# Mutating a minibinder against an SRPBCC domain-containing protein

The target is an SRPBCC domain-containing protein from Weeksellaceae.

Target sequence: MKKLSFTEIIYAQPKYVHKVMLAPDSYRIWTKPFSETSDYKGDWSEGSTVYFTSENEHGTSGIISEIEENKIGESIKMRHIGMLKNGREIYEGPEIDSWKNAEESYKFDNVEGHTRLTCSVQIDENIDSETEMRHMWLNALRSLKEICED

Starting binder sequence: MIITLEELKELAERLAKKHNLKHEIKLVPLGPGFAMYVVPFTDENGNTRYIYARQYADDKVEVEGEELEEE

The predicted pose of the binder on its target:
């Protein structure tokens, strides 16, 4: 796997950016570039499982992740362990094998009282998905910035 | 365009044959716990073109980016 990173400068303190990122109402807003119905179920505590969800007329889909690290105002690390398909939890098989245990992480650096947020994701090095991924991430991080700076 | 995953596989097979390309279908994580189907089509010279499809809850997918068309 290879690692891609996306960075945004947010004129707010790291602990505040971290709080806004994970709060249910703002999460549903800043993550819309990935899914119009983007949501999560879980509490983000270290060792816990979070279900990242989307909804349609056929039910719930999404990604199941384990939170490996959550240091307030410093970092979040998670590992993708499964998927939701029509509400069913799937932890192995051909749809998961290529990305199971992929890491997604967030690093909050304090720059003179503001935040340099770095989001990093592991992807399959044999697939060029960078253009679509960059577009979604840049729009999402801009939305998070706008919420934090309002 | 919303189609089934099986219909996406059939579309990819038709396009690969029409254009004399090799193809794959992979699910690729893209964002905070979110993944998308990516379909690379590779010609004999190693040039690759892509179709992207968003995952839905059922066996449905939404095609969001196409570098190849049936017409």
């Amino acid at each position: 796997m290879k690692k891609l990173s996306f960075t945004e400068i947010i004129y707010a303190q790291p602990k505040y950016v971290h709080k806004v990122m994970l709060a249910p109402d703002s999460y549903r807003i800043w993550t819309k570039p990935f899914s119009e119905t983007s949501d999560y179920k879980g509490d983000w505590s270290e060792g816990s499982t979070v279900y990242f969800t989307s909804e349609n007329e056929h039910g719930t889909s999404g990604i199941i992740s384990e939170i490996e690290e959550n240091k307030i105002g410093e970092s979040i690390k998670m590992r993708h362990i499964g998927m939701l398909k029509n509400g069913r939890e799937i932890y192995e098989g051909p749809e998961i094998d290529s990305w199971k245990n992929a890491e997604e992480s967030y690093k909050f650096d304090n720059v003179e009282g503001h935040t340099r947020l770095t989001c990093s994701v592991q992807i399959d090095e044999n697939i060029d998905s960078e253009t679509e991924m960059r577009h979604m991430w840049l729009n999402a991080l801009r939305s998070l910035k706008e919420i934090c700076e309002d | 365009m919303i189609i089934t995953l099986e219909e996406l596989k059939e579309l990819a097979e038709r396009l690969a044959k029409k254009h004399n390309l090799k193809h794959e279908i992979k699910l690729v994580p893209l964002g905070p716990g979110f993944a998308m189907y990516v379909v690379p089509f590779t010609d004999e010279n190693g040039n690759t073109r892509y179709i992207y499809a968003r995952q839905y809850a059922d066996d449905k997918v939404e095609v969001e980016g196409e570098e190849l068309e049936e017409e």

Every structure and effect on binding described here is a computed prediction, not a laboratory measurement.

## Design 1: p.Pro32Ala and p.Gln55Phe

For the binder carrying p.Pro32Ala and p.Gln55Phe, predicted association is strongly favored over the starting sequence, which has no reliable placement on the target. The backbone of loop residue Ala32 hydrogen-bonds to target Tyr27 and Glu104, and the residue rests against target Phe34. Phe55, on strand 4, covers target Ser61, Gly62, Met83 and Lys85. Removing proline frees a backbone NH and phenylalanine adds a broad nonpolar face, so either could contribute. This design becomes the parent, the base for further mutations.

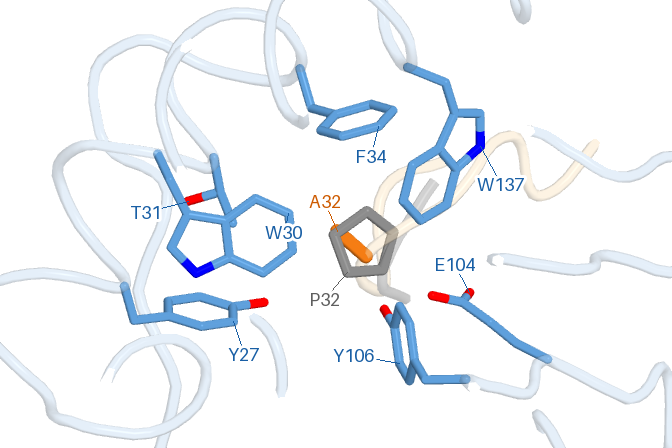
The p.Pro32Ala site, with the old side chain gray, the new one orange, and target residues including Tyr27, Phe34 and Glu104 blue. Throughout, dashed lines are the polar contacts of just the one model drawn; the discussion ignores those that don't recur across predictions.

## Design 2: p.Ala35Pro and p.Tyr52Ile

Following p.Ala35Pro and p.Tyr52Ile, the binder is predicted to bind far more weakly. In the parent, Ala35 on strand 3 touches target Ile63, and Tyr52 on strand 4 lies against target Ser129 and Glu132. The variant cannot be placed reliably. Proline may disrupt strand pairing, or isoleucine may lack the ring's reach. The parent stays.

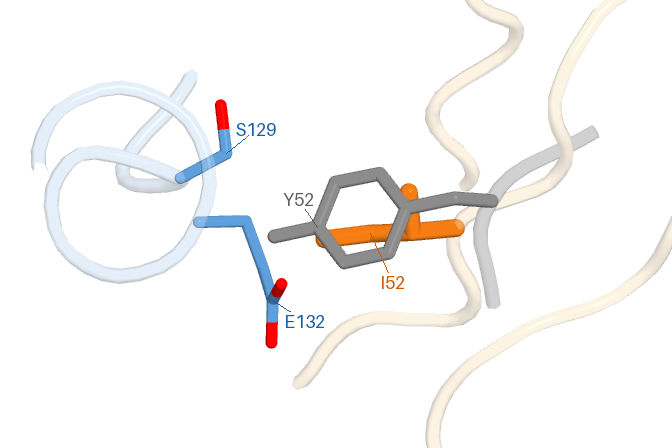
The p.Tyr52Ile site with target Ser129 and Glu132.

## Design 3: p.Gly33Leu and p.Phe34Trp

The modelled interaction of the p.Gly33Leu and p.Phe34Trp variant loses much strength against the parent. Loop residue Gly33 originally grazes target Phe52, Ile63 and Glu104, while binder Phe34, on strand 3, meets the target's Phe34, Ser35 and Met136. No convincing complex remains, perhaps because the larger side chains do not fit. Both mutations are dropped.

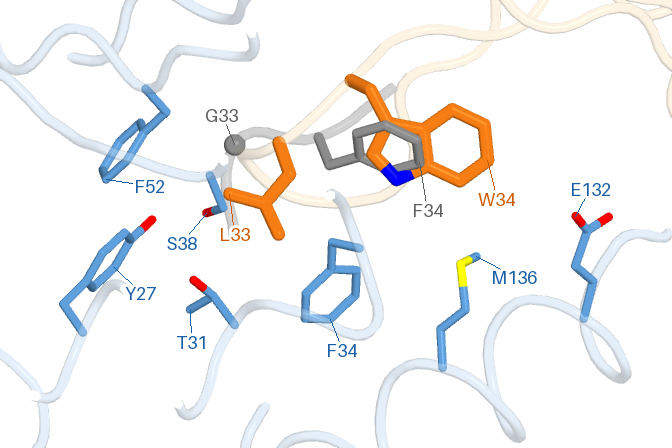
The p.Gly33Leu and p.Phe34Trp sites with target Phe34, Phe52 and Met136.

## Design 4: p.Leu27Val and p.Val38Tyr

Introducing p.Leu27Val and p.Val38Tyr within the binding region strongly disfavors predicted binding. The parent's Leu27, on strand 2, contacts target Met83 and Trp99, and its Val38, on strand 3, contacts target Ile127. The variant has no dependable binding mode. Valine may be too short at the first site, or tyrosine too bulky at the second. Neither is kept.

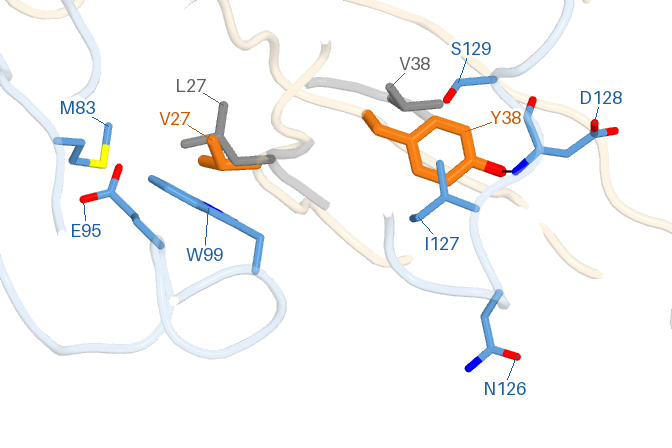
The p.Leu27Val and p.Val38Tyr sites with target Met83, Trp99 and Ile127.

## Design 5: p.Val38Met and p.Phe55Ile

The p.Val38Met and p.Phe55Ile mutant looks like a step backward in the prediction. Met38 keeps target Ile127 and adds target Ser129, but Ile55 retains only target Ser61, losing Gly62, Met83 and Lys85. Binder Val28 and Tyr50 also reach target Ile127, yet these gains seem not to repay the loss of the flat ring. The parent stands.

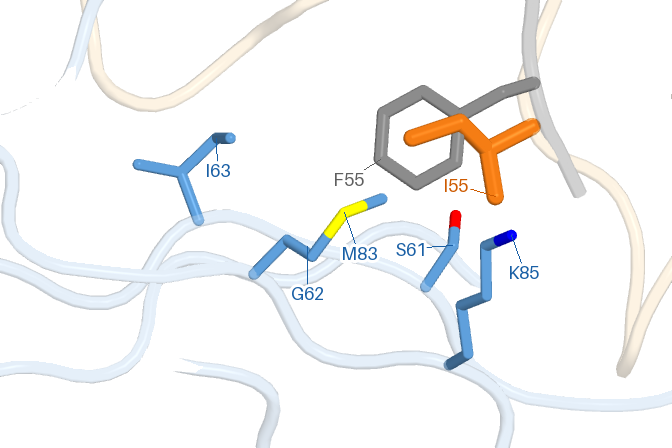
The p.Phe55Ile site with target Ser61, Gly62, Met83 and Lys85.

## Design 6: p.Met36Ile and p.Tyr37His

For the binder carrying p.Met36Ile and p.Tyr37His, computed association is heavily disfavored relative to the parent. On the parent's strand 3, Met36 only brushes target Met136, whereas Tyr37 hydrogen-bonds to target Glu95. Histidine may be too short to make that bond, though the variant's placement is too uncertain to check. Both mutations are discarded.

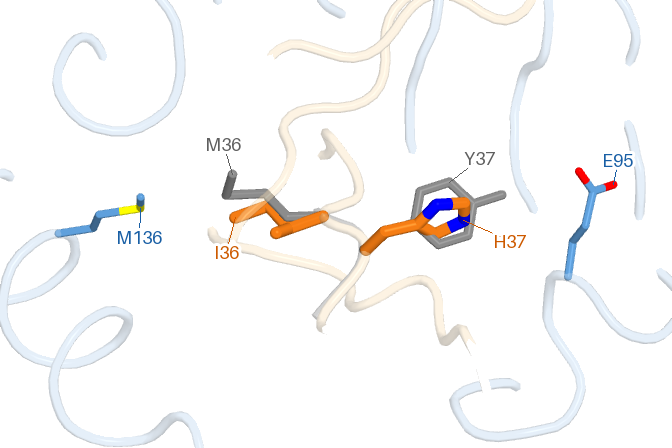
The p.Tyr37His and p.Met36Ile sites with target Glu95 and Met136.

## Design 7: p.Arg54Val and p.Ala57Glu

Following p.Arg54Val and p.Ala57Glu, the binder is expected to bind much more weakly. On the parent's strand 4, Arg54 hydrogen-bonds to the backbone of target Phe34, and Ala57 nestles against target Gly59, Lys85 and Asn86. Valine's side chain cannot make that bond, and glutamate may crowd alanine's niche. No reliable complex emerges, and the parent remains.

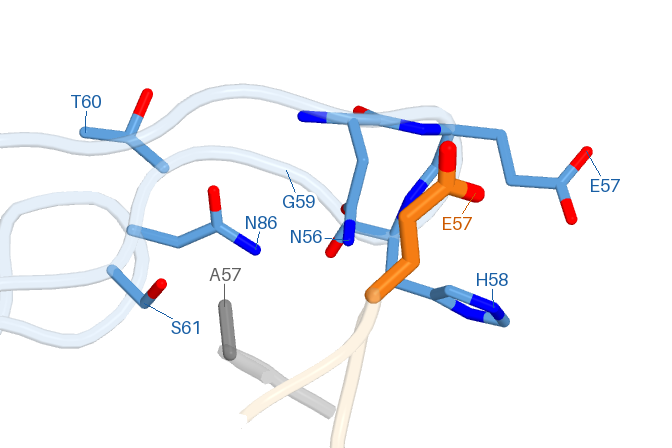
The p.Ala57Glu site, with the variant laid onto the parent's pose, beside target His58, Gly59 and Asn86.

## Design 8: p.Leu30Glu and p.Gly31Tyr

The predicted interaction of the p.Leu30Glu and p.Gly31Tyr variant loses considerable strength. On strand 2, Glu30 keeps leucine's contacts with target Met133 and Met136 and bonds to target Ser129, but loses a backbone bond to target Trp137 and sits near the like-charged target Glu132. Tyr31 bonds to target Tyr27 and presses on target Phe34, which glycine only skims. The binder shifts, and Ala32 loses its bond to target Tyr27. Repulsion or crowding plausibly outweighs the new bonds, and neither mutation is retained.

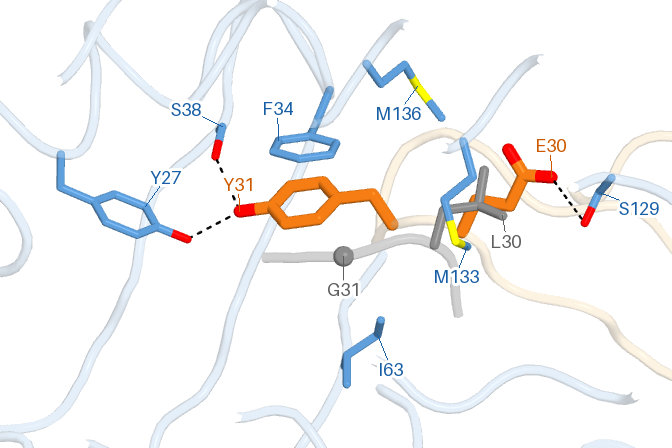
The p.Leu30Glu and p.Gly31Tyr sites with target Tyr27, Phe34, Ser129 and Met133.

## Design 9: p.Leu30Met and p.Pro40Lys

Placing p.Leu30Met and p.Pro40Lys within the binding region favors predicted binding. Met30 preserves leucine's contacts and adds target Glu132, with no charge to repel it. On strand 3, Pro40 has no consistent partner, whereas Lys40 hydrogen-bonds to the backbone of target Asn126. Binder Lys26 also gains contact with target Asp124. Either mutation may be responsible, and both pass into the new parent.

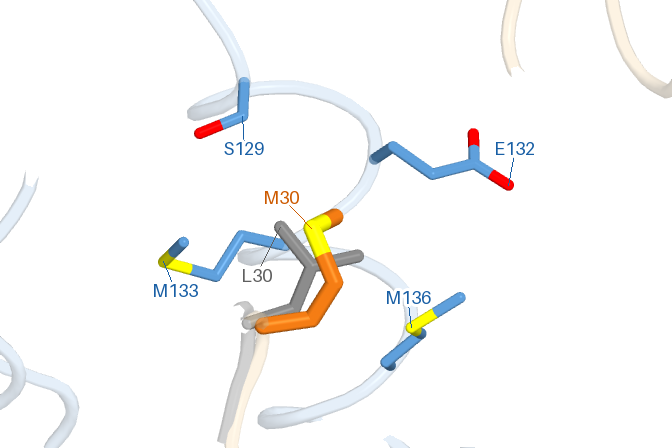
The p.Leu30Met site with target Ser129, Glu132, Met133 and Met136.

## Design 10: p.Gly31Leu and p.Tyr50Asn

Frankly, the p.Gly31Leu and p.Tyr50Asn mutant looks like a large step backward in the model. Leu31 presses on target Phe34 and Trp137, and on strand 4, Asn50 trades tyrosine's packing against target Asp128 for a bond to its backbone. Meanwhile, binder Pro29, Phe34 and Ala35 each lose a contact. As in design 8, filling the space at position 31 may displace its neighbors. The parent is unchanged.

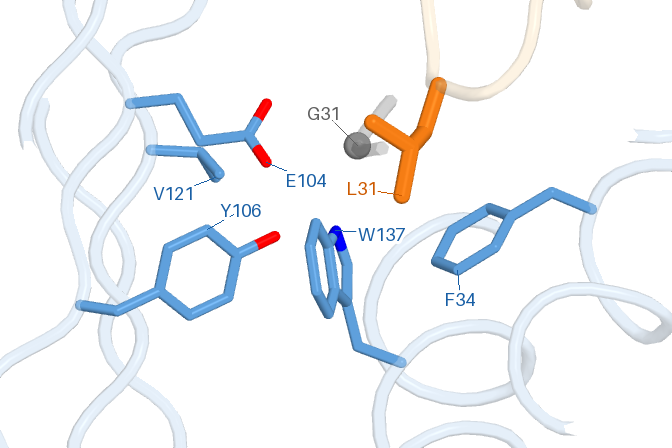
The p.Gly31Leu site with target Phe34, Glu104, Val121 and Trp137.

## Design 11: p.Leu27Ser and p.Phe55Leu

For the binder carrying p.Leu27Ser and p.Phe55Leu, predicted association is strongly disfavored. Ser27 exchanges nonpolar contact with target Met83 and Trp99 for hydrogen bonds to target Trp99 and the Glu95 backbone. Leu55 holds target Ser61 and Met83 but misses Gly62 and Lys85. Polar bonds may be a poor substitute for covering this surface. Neither mutation goes forward.

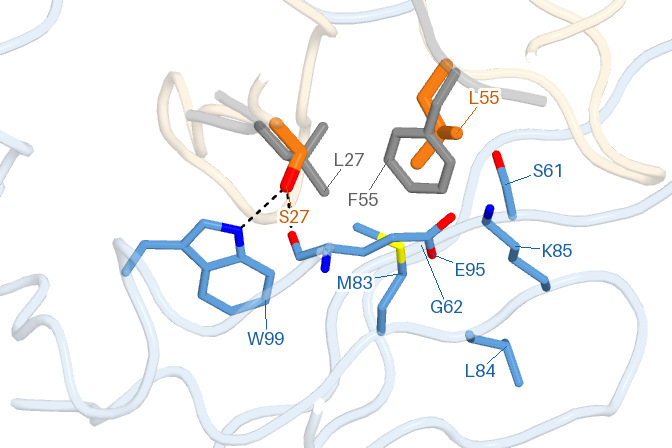
The p.Phe55Leu and p.Leu27Ser sites with target Ser61, Met83, Glu95 and Trp99.

## Design 12: p.Pro29Tyr and p.Tyr56Asp

Following p.Pro29Tyr and p.Tyr56Asp, modelled binding is far weaker. In the parent, Pro29 on strand 2 fits against target His80 and Trp99, and Tyr56 on strand 4 against target Asn56 and His58. The variant finds no trustworthy placement. Tyrosine may overfill proline's site, or aspartate may suit the strand poorly. The parent is retained.

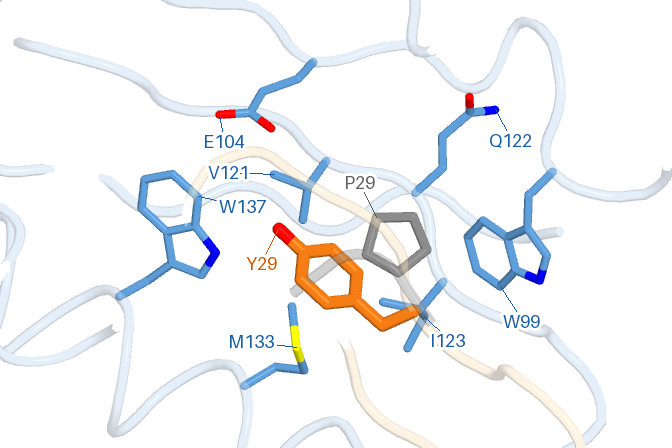
The p.Pro29Tyr site with target Trp99, Val121 and Trp137.

## Design 13: p.Ile2Met and p.Asp58Lys

The computed interaction of the p.Ile2Met and p.Asp58Lys variant loses strength against the parent. On strand 1, Ile2 contacts target His58, while Met2 merely grazes target Asn56. In a loop, Lys58 still touches target His58 and gains a backbone bond to target Asn86, but forfeits aspartate's hydrogen bond to the histidine. A looser hold on that histidine may explain the result. Both mutations are dropped.

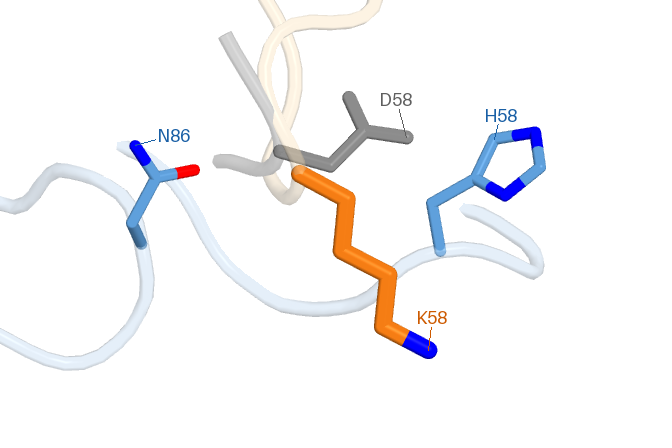
The p.Asp58Lys site with target His58 and Asn86.

## Design 14: p.Gly31Met and p.Ala32Thr

Introducing p.Gly31Met and p.Ala32Thr within the binding region greatly disfavors predicted binding. The parent's small Gly31 and Ala32 lie beside target Phe34 and Glu104, and enlarging them leaves no credible complex. All three replacements of Gly31 accompany large losses, which suggests limited room, although each comes with a second mutation. The parent stays.

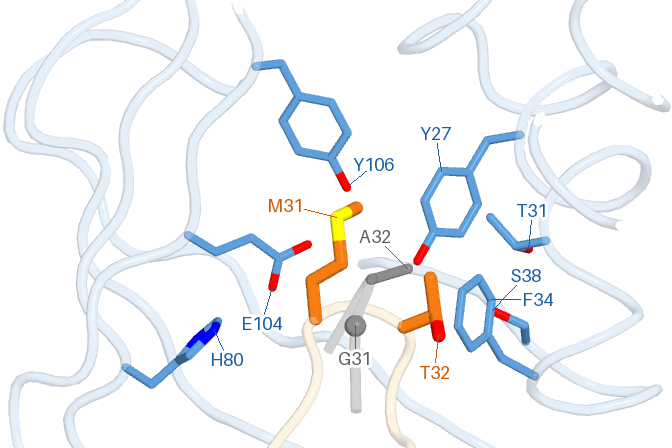
The p.Ala32Thr and p.Gly31Met sites with target Tyr27, Phe34 and Glu104.

## Design 15: p.Tyr56Leu and p.Gly65Lys

The p.Tyr56Leu and p.Gly65Lys mutant looks like an improvement in the prediction. Leu56 keeps tyrosine's contact with target His58, and its backbone now hydrogen-bonds to target Asn56 and Ser61. Binder Leu27 swaps packing against target Trp99 for a backbone bond to it. The smaller leucine may let strand 4 settle closer. Position 65, on strand 5, has no lasting target contact before or after, so contacts cannot explain any part it plays. This becomes the parent.

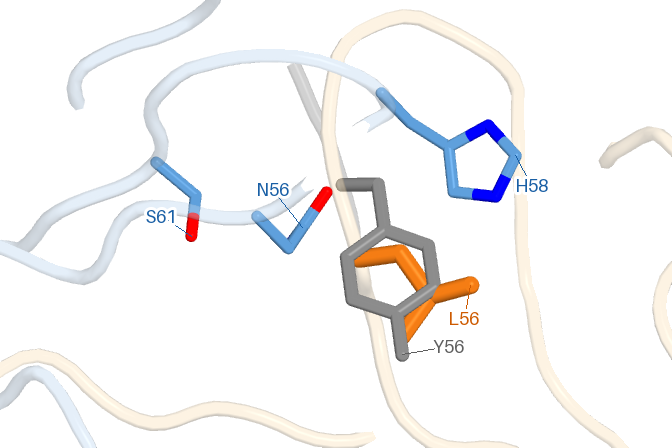
The p.Tyr56Leu site with target Asn56, His58 and Ser61.

## Design 16: p.Leu27Met and p.Lys40Pro

For the binder carrying p.Leu27Met and p.Lys40Pro, predicted association is disfavored relative to the parent. Met27 keeps target Met83 and reaches target Glu95, but loses the backbone bond to target Trp99. Restoring Pro40 removes lysine's bond to target Asn126 and its contact with target Ile127. This fits a useful role for Lys40 without isolating it. Neither mutation is kept.

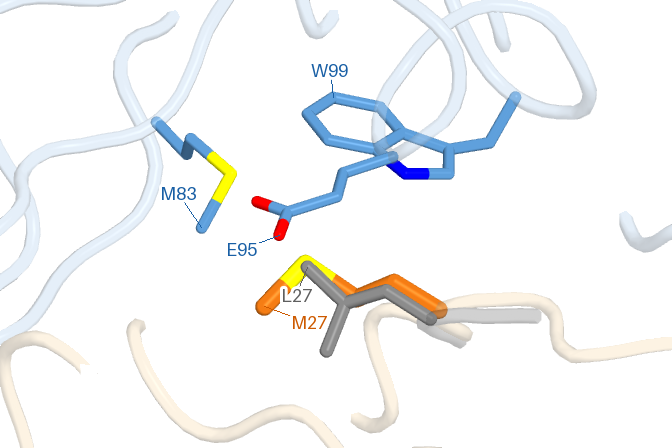
The p.Leu27Met site with target Met83, Glu95 and Trp99.

## The resulting binder

Design 15 is the best overall, with a confidently modelled interface and far better predicted binding than the start. It carries p.Leu30Met, p.Pro32Ala, p.Pro40Lys, p.Gln55Phe, p.Tyr56Leu and p.Gly65Lys.

Final sequence: MIITLEELKELAERLAKKHNLKHEIKLVPMGAGFAMYVVKFTDENGNTRYIYARFLADDKVEVEKEELEEE

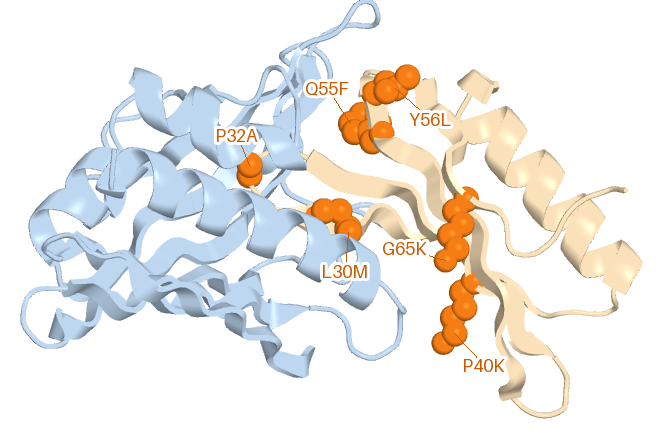
The final complex, with the target pale blue, the binder pale orange, and side chains that differ from the start as orange spheres.

## What this target wants from a binder

Because the mutations come in pairs, preferences at single positions are inferences. The predictions favor an interface carried by binder strands 2 to 4, with well-fitted nonpolar side chains: an aromatic ring at 55 over target Ser61, Met83 and Lys85, leucine at 27 against target Met83, and methionine at 30 beside target Glu132 and Met133. They also favor keeping binder Phe34 against target Phe34 and Met136, compact Pro29 against target Trp99, and Val38 against target Ile127.

Around these, the favored design makes hydrogen bonds from Tyr37 to target Glu95, from Lys40 to the target Asn126 backbone, and from Tyr50 and Tyr52 to the target Asp128 backbone. Leu56 combines contact with target His58 and backbone bonds to target Asn56 and Ser61.

The predictions argue against bulk at binder positions 31 to 33 and 57, proline at 32, 35 or 40, negative charge at 30, and smaller aliphatic residues at 55. New contacts tend not to improve predicted binding when they come at the expense of existing packing.